# Interface edits to an antibody against a Pseudomonadota monooxygenase

A loop phenylalanine stands out at this site on a Pseudomonadota monooxygenase, where both chains of the starting antibody Fv gather around it. A helix and a strand complete the site.

Target: MGFVIAQVNYDSDFQDGVARPDKIKTAEKRTEIPGFLWKIWLRDENAKRGGGLFLFKDRPSAEAWLAARANQTFHSAYSNITVELFDVDEELSRVSQAPLDAAAA

Starting antibody: VH: EVQLVQSGAEVKKPGESLKISCKGSGYDVNRRWLGWVRQMPGKGLEWMGMIIPGVGVTRYSPSFQGQVTISADKSITTAYLQWSSLKASDTAMYYCARVQNLPGTIVLDPWGQGTLVTVSS VL: DIVMTQTPLSSPVTLGQPASISCRSSQSVVSEYGYTQLSWLQQRPGQPPRLLIYKVSNRFSGVPDRFSGSGAGTDFTLKISRVEAEDVGVYYCMQNLQLPWTFGGGTKVEIK

Folding the sequences together gives this model.
Amino acid sequence: MGFVIAQVNYDSDFQDGVARPDKIKTAEKRTEIPGFLWKIWLRDENAKRGGGLFLFKDRPSAEAWLAARANQTFHSAYSNITVELFDVDEELSRVSQAPLDAAAA
Amino acid sequence: EVQLVQSGAEVKKPGESLKISCKGSGYDVNRRWLGWVRQMPGKGLEWMGMIIPGVGVTRYSPSFQGQVTISADKSITTAYLQWSSLKASDTAMYYCARVQNLPGTIVLDPWGQGTLVTVSS
Amino acid sequence: DIVMTQTPLSSPVTLGQPASISCRSSQSVVSEYGYTQLSWLQQRPGQPPRLLIYKVSNRFSGVPDRFSGSGAGTDFTLKISRVEAEDVGVYYCMQNLQLPWTFGGGTKVEIK
């Protein structure tokens, strides 16, 4: 069908000891995920809540990623992990200039 | 209070279908993983698979892939375990359990009360 | 699959005396983040399993302090410092490093 956003949120005190260069390597590896287009990394240090918005080209790609990475996600320092999937309203999103064609750029 | 309430015991014959349920309450059931565990009579525990009820994404143990179906109805925060054709070897206690994220790991807590499935001629 | 091997299979214990249960994994259960993925469960007769210990030695909420866990590498131990009548049941170790998650075969603790 169309583009999908995986919204993943979690609790973090952002003091987990993982150095910024290692997180940058993790971000670089995201581009190798089949059907992945981009990720917006989210943080609210005051609320101790973080997350990500992951754009996938289609729902099967997003679901395959969630299933494949489930156990690895469980081992991180994050807790209270929640997952939602949303279909992207492509027409409205393009009108408001969402970058849905990141792979083409 | 977090609770998982399972459907009642079942007595079935080989070849029949069956769908058992696990209803969660007291937490955000639809956005977290919920697992199924089998305990055959007099035996230990076997992880069968898990689902995010609100998303519908599943992960199966290889031993159970193609043998059962894990599904959910997010409108009633309920997960299901389903057989299209039961075998006598499906006789077991079946538990659901919440996959709870703690820093650095998961735990299975709480567990449902269990659903005894008996399959005999 | 990671095989979890428990010993002994049965541990008859005098009330008030200690009990010790061993669990060995067929390979390391330490994640890439440095956390050891080893839990202990208790199953009392006729009841579902109940979480006791996670990450080797962390006691879960509501678990009496007579229960303690230890270990490193592939060898882990659950100890009950003074066994009470309510501690009768089967104890399982569990790894959650790899899917499928796997359990030990169980150790039955009973009063002699």

Numbering is sequential along each chain. Initially, target Phe74 meets heavy-chain Trp33, Met50, Val99 and Ile106 and light-chain Trp101. All structures and outcomes here are computed predictions, with no experimental test behind them. Each step is compared with the current lead, and only favorable edits are carried forward.

## Heavy-chain Val55Tyr

Val55Tyr is computed to be unfavorable. Tyrosine gains a hydrogen bond to the target Leu85 backbone, but both it and heavy-chain Ile52 lose contact with target Val83. The ring may be too bulky here.

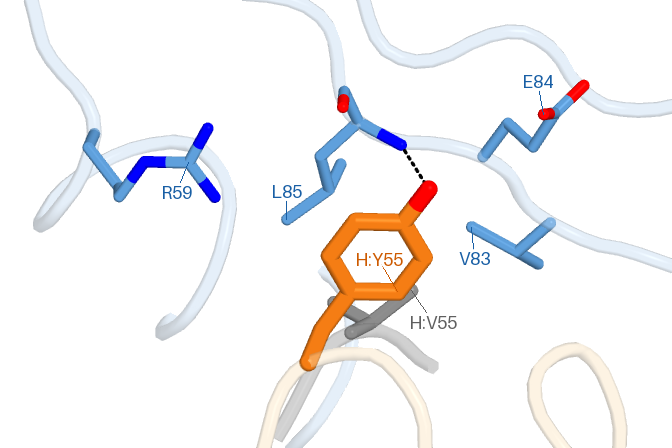
Heavy-chain Val55Tyr, with the old side chain gray, the new one orange, and target Arg59, Val83, Glu84 and Leu85 blue. Only one of the repeated predictions is pictured each time, with dashes for its possible hydrogen bonds; the discussion ignores those that don't recur across predictions.

## Heavy-chain Val99Gln

Val99Gln is computed to be neutral. Valine packs against target Phe74, whereas glutamine only grazes it, and heavy-chain Asn101 loses its hydrogen bond to the target Ile81 backbone. Neither contact appears essential.

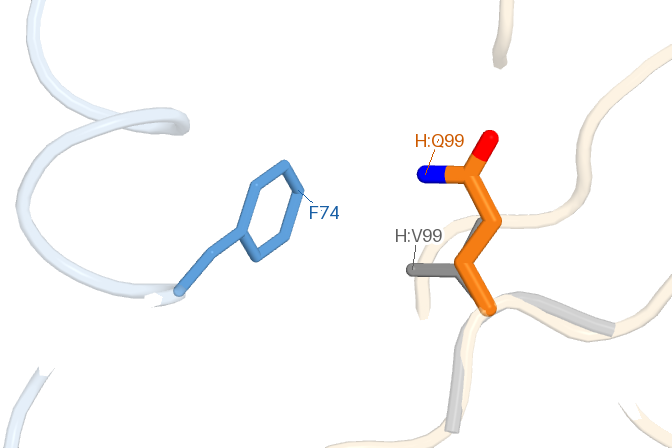
Heavy-chain Val99Gln beside target Phe74.

## Heavy-chain Arg31Lys

Arg31Lys is computed to be favorable and enters the current lead. Like arginine, lysine forms a salt bridge with target Glu84, rests against Thr82 and pairs its backbone with that of Val83. These unchanged contacts do not explain the gain.

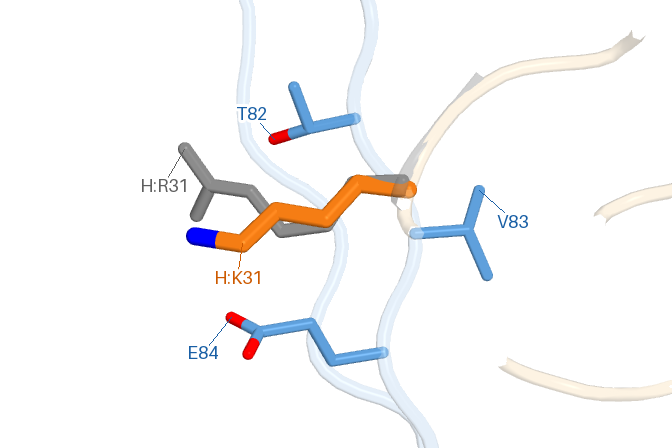
Heavy-chain Arg31Lys with target Thr82, Val83 and Glu84.

## Heavy-chain Val55Met

For Val55Met, the computed effect is unfavorable. Valine in the current lead touches target Leu85, and methionine also reaches Val83 and Glu84. However, heavy-chain Ile52 and Val57 lose target Val83 and Leu66, respectively, suggesting that the longer side chain displaces its neighbors.

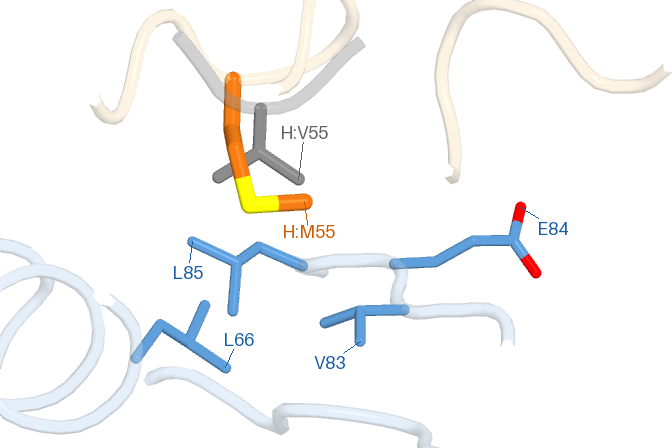
Heavy-chain Val55Met with target Leu66, Val83, Glu84 and Leu85.

## Heavy-chain Arg32Thr

Arg32Thr makes little computed difference. A hydrogen bond to target Asn80 gives way to packing against Thr82, which heavy-chain Asp28 now also touches. The new packing may offset the lost bond.

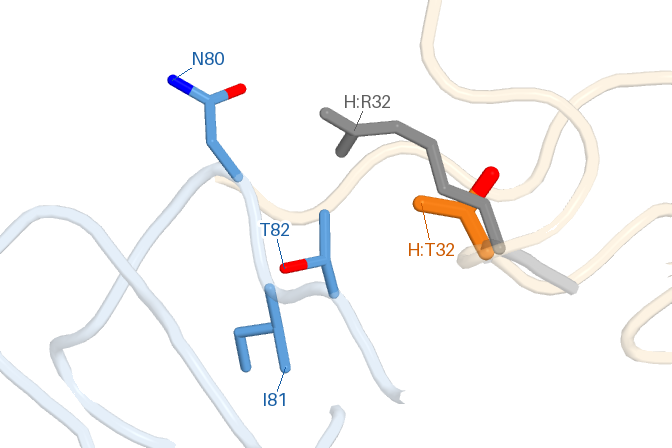
Heavy-chain Arg32Thr near target Asn80, Ile81 and Thr82.

## Heavy-chain Gln100Tyr

Gln100Tyr is computed to be neutral. Glutamine has no persistent target contact, while tyrosine reaches target Asn80. Losses elsewhere, including the bond from heavy-chain Asn101 to the target Ile81 backbone, may cancel any benefit.

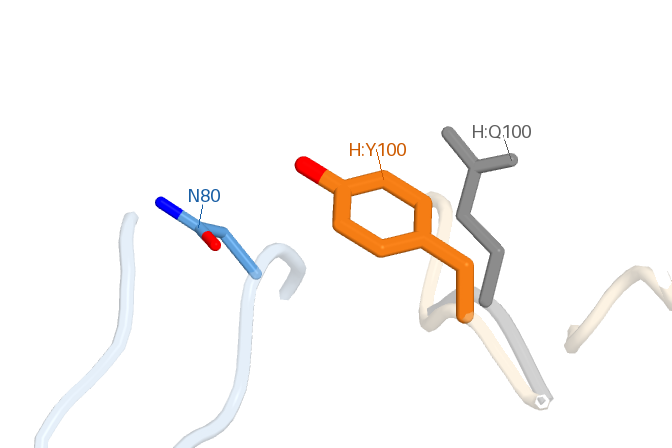
Heavy-chain Gln100Tyr beside target Asn80.

## Heavy-chain Ile52Leu

With Ile52Leu, the prediction is essentially unchanged. Either isomer packs against target Val83, consistent with their similar size and hydrophobicity, although heavy-chain Val57 loses target Leu66.

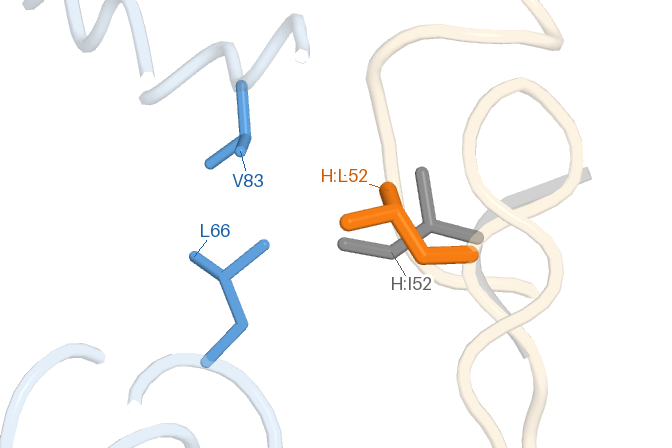
Heavy-chain Ile52Leu with target Leu66 and Val83.

## Heavy-chain Arg32Lys/Trp33Lys and light-chain Trp101His

Together, Arg32Lys/Trp33Lys and Trp101His are computed to be unfavorable. Heavy-chain Lys32 keeps the hydrogen bond to target Asn80, and Lys33 gains one to the target Ala70 backbone. Target Phe74, however, loses both tryptophans along with heavy-chain Met50 and Val99. Stripping this hydrophobic cover may be costly, though no edit is isolated.

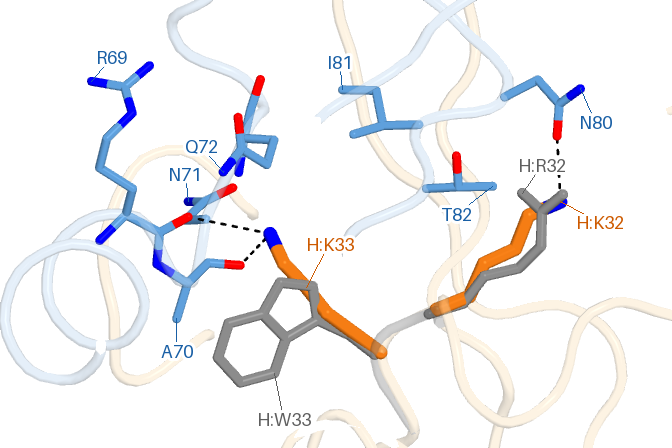
Heavy-chain Arg32Lys/Trp33Lys with target Ala70, Asn71, Asn80 and Thr82.

## Light-chain Gln37Ala

Gln37Ala is computed to be neutral. Shortening the side chain largely removes its contact with target His75. Light-chain Asn96 adds a hydrogen bond to that histidine and Leu97 packs against it, possibly compensating.

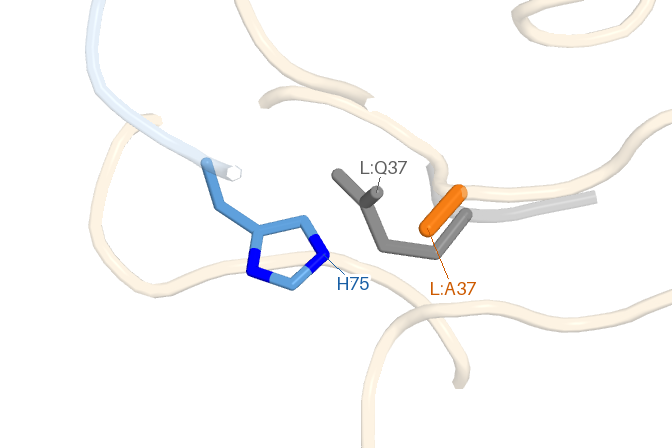
Light-chain Gln37Ala beside target His75.

## Light-chain Tyr33Pro

Tyr33Pro leaves the computed outcome about level. Tyrosine lies against target His75 and Ser76, while proline only brushes His75. The ring seems dispensable in this setting.

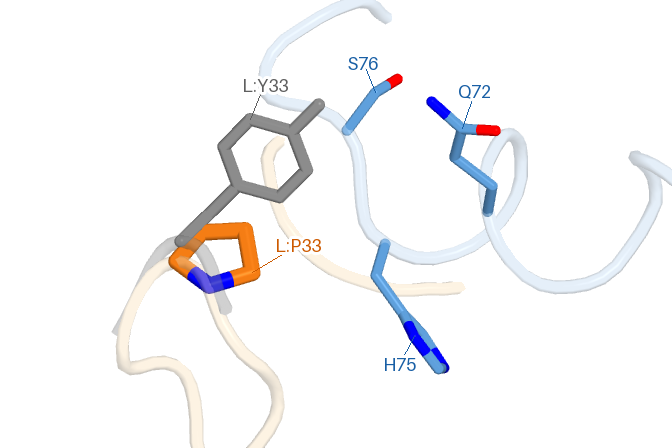
Light-chain Tyr33Pro with target Gln72, His75 and Ser76.

## Heavy-chain Lys31His

Lys31His is computed to be unfavorable. Histidine keeps the backbone pairing with target Val83 and packs along the strand, but the salt bridge to target Glu84 disappears. Because histidine is mostly uncharged at neutral pH, the result points to a role for positive charge.

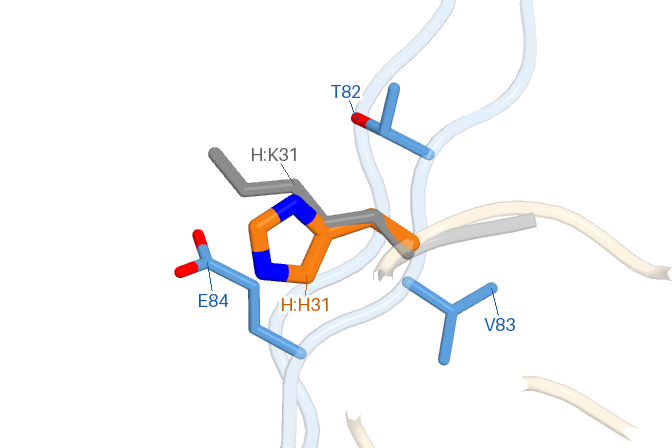
Heavy-chain Lys31His with target Thr82, Val83 and Glu84.

## Heavy-chain Lys31Asn/Ile52Tyr and light-chain Asn96Asp

The step combining Lys31Asn/Ile52Tyr with Asn96Asp is computed to be unfavorable. Heavy-chain Tyr52 adds packing on target Leu66 and a hydrogen bond to the Val83 backbone, and light-chain Asp96 adds one to target His75. Heavy-chain Asn31 retains only target Thr82. Losing the salt bridge and backbone pairing may outweigh the gains, but the edits cannot be separated.

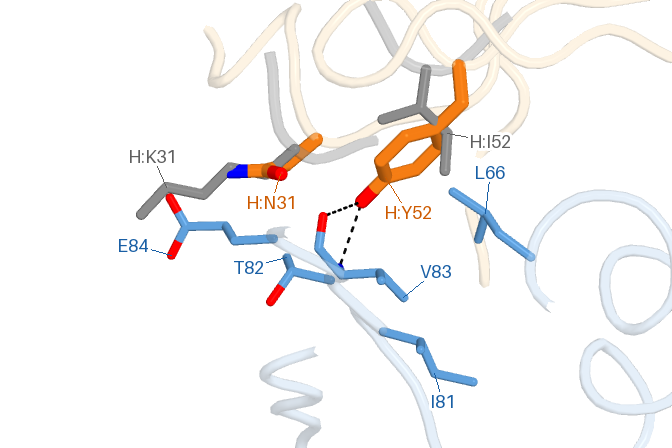
Heavy-chain Lys31Asn/Ile52Tyr with target Leu66, Thr82, Val83 and Glu84.

## Heavy-chain Val55Leu

Val55Leu is computed to be unfavorable. Leucine touches target Leu85 as valine does, while heavy-chain Ile52 loses target Val83. That loss also occurs in neutral steps, so it is an incomplete explanation. Greater size, shared with tyrosine and methionine, is a plausible cause.

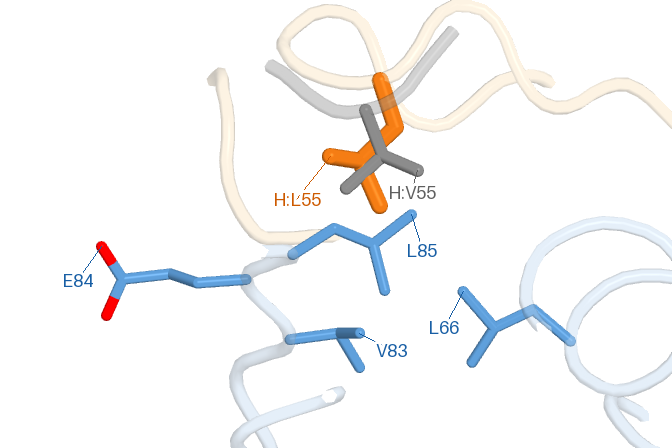
Heavy-chain Val55Leu near target Leu66, Val83, Glu84 and Leu85.

## Heavy-chain Arg32Phe/Leu102Trp and light-chain Leu99Phe

For Arg32Phe/Leu102Trp with Leu99Phe, the computed result is unfavorable. Heavy-chain Phe32 trades the hydrogen bond to target Asn80 for packing from Asn80 to Thr82. Heavy-chain Trp102, like leucine, scarcely reaches the target, and light-chain Phe99 adds target Ala70. Heavy-chain Asn101 loses its bond to target Ile81. Aromatic bulk may suit this largely polar surface poorly, though no single edit can be blamed.

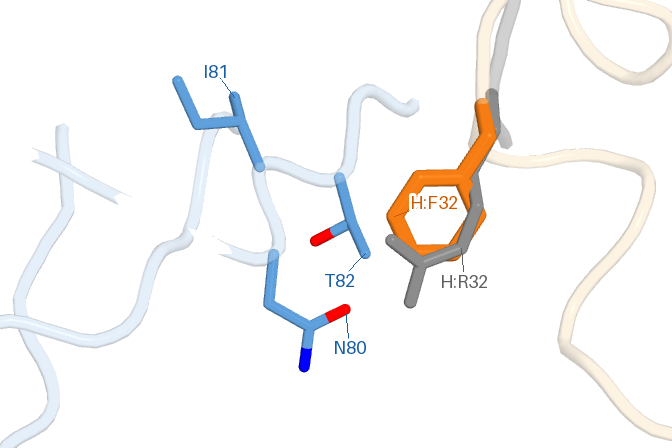
Heavy-chain Arg32Phe with target Asn80, Ile81 and Thr82.

## Heavy-chain Ile52His

Ile52His is computed to be favorable and joins Lys31 in the current lead. Where isoleucine packs against target Val83, histidine hydrogen-bonds to its backbone and touches target Leu66. Heavy-chain Trp33 and Val55 also gain contact with the target helix. A compact polar ring may satisfy the strand backbone while letting its neighbors settle. Tyrosine makes similar contacts, but its accompanying edits obscure their value.

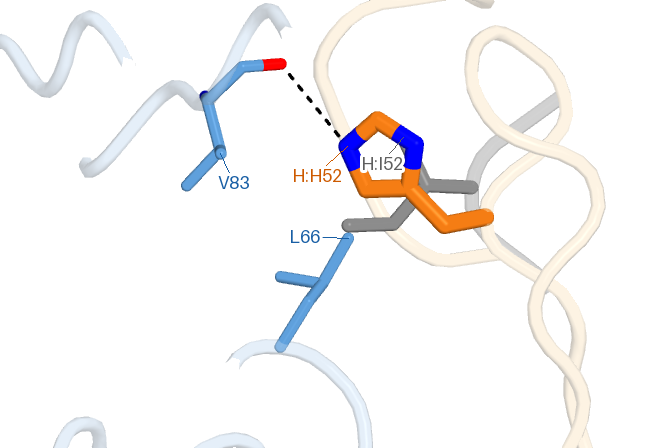
Heavy-chain Ile52His with target Leu66 and Val83.

## Heavy-chain Trp33Phe/Val99Gln/Gln100Tyr

Trp33Phe/Val99Gln/Gln100Tyr is computed to be favorable, and all three edits are kept. Phe33 holds target Leu66 and Ala70 but releases Phe74. Gln99 exchanges target Phe74 for a hydrogen bond to the Ala70 backbone, and Tyr100 packs against and hydrogen-bonds to target Asn80. Light-chain hydrogen bonds to target Asn71 are lost.

Val99Gln and Gln100Tyr are each neutral in earlier leads, where neither forms its new bond. The smaller ring at position 33 may make room for glutamine, but the credit belongs to the combination.

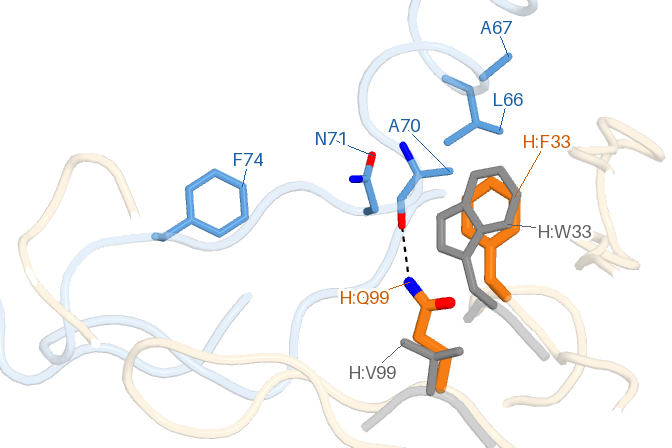
Heavy-chain Trp33Phe/Val99Gln with target Leu66, Ala70, Asn71 and Phe74.

## Heavy-chain Val55Ile/Val57Ile/Thr105Arg

Val55Ile/Val57Ile/Thr105Arg is computed to be unfavorable. Ile55 trades target Glu63 for Val83 and Glu84, while Ile57 loses target Leu66. Arg105 finds no stable partner where threonine skims target Thr73, and heavy-chain Tyr100 loses its bond to target Asn80. Crowding at position 55 would fit earlier steps, although the other edits may contribute.

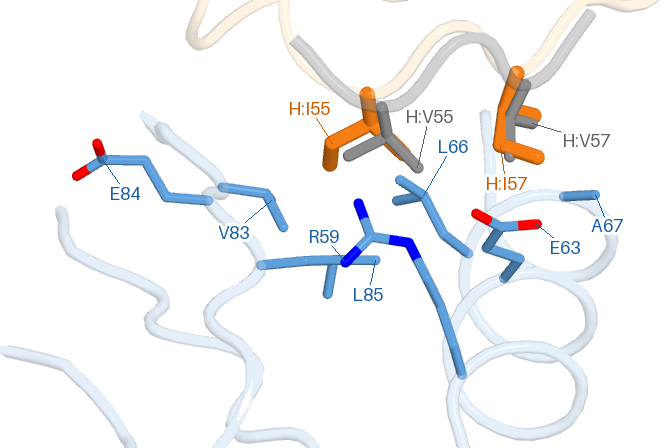
Heavy-chain Val55Ile/Val57Ile with target Glu63, Leu66, Ala67, Val83, Glu84 and Leu85.

## Heavy-chain Arg32Ile/His52Trp/Pro103Phe

Arg32Ile/His52Trp/Pro103Phe is computed to be strongly unfavorable. Ile32 gives up hydrogen bonds to target Asn80 and the Ile81 backbone. Trp52 keeps the bond to target Val83, and Phe103 trades contact with target Ser76 for backbone pairing with Tyr78. Heavy-chain Phe33 and Val57 lose target Leu66, and Gln99 loses its bond to target Ala70. Lost polar contacts and crowding near the helix may share responsibility.

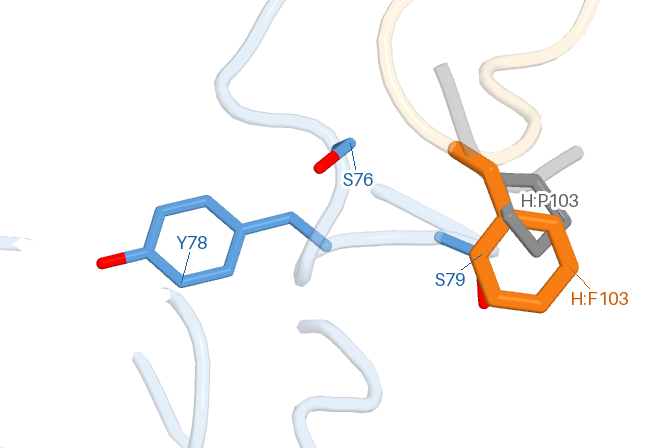
Heavy-chain Pro103Phe with target Ser76, Tyr78 and Ser79.

## The final design

The best design carries heavy-chain Arg31Lys/Trp33Phe/Ile52His/Val99Gln/Gln100Tyr and an unchanged light chain. It is computed to be far more favorable than the start, with a confidently predicted interface.

Final antibody: VH: EVQLVQSGAEVKKPGESLKISCKGSGYDVNKRFLGWVRQMPGKGLEWMGMIHPGVGVTRYSPSFQGQVTISADKSITTAYLQWSSLKASDTAMYYCARQYNLPGTIVLDPWGQGTLVTVSS VL: DIVMTQTPLSSPVTLGQPASISCRSSQSVVSEYGYTQLSWLQQRPGQPPRLLIYKVSNRFSGVPDRFSGSGAGTDFTLKISRVEAEDVGVYYCMQNLQLPWTFGGGTKVEIK

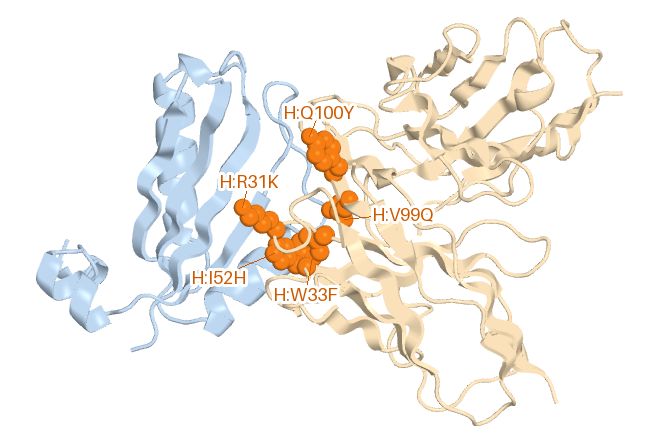
The final complex, with the target pale blue, the antibody pale orange and the changed side chains as orange spheres.

## What the predictions favor

Along the target strand, the predictions favor a positive charge at heavy-chain 31, preferably lysine, facing target Glu84 while its backbone pairs with Val83. Between strand and helix, they favor histidine at heavy-chain 52, linking the target Val83 backbone to Leu66, with compact valines retained at heavy-chain 55 and 57.

Heavy-chain Phe33, Gln99 and Tyr100 are favored as a set, supplying helix packing and hydrogen bonds to target Ala70 and Asn80. Heavy-chain Arg32 also bonds to Asn80, although threonine is tolerated in an earlier lead. Target Phe74 need not keep its original partners: in the final model, light-chain Tyr33 and Tyr35 cover the target loop from Phe74 to Ser76.

The predictions argue against enlarging heavy-chain 55 or removing the charge at 31, and against the tested combinations that put a hydrophobic residue at 32 alongside bulky aromatics elsewhere. Overall, they favor well-placed polar groups and compact packing over added bulk.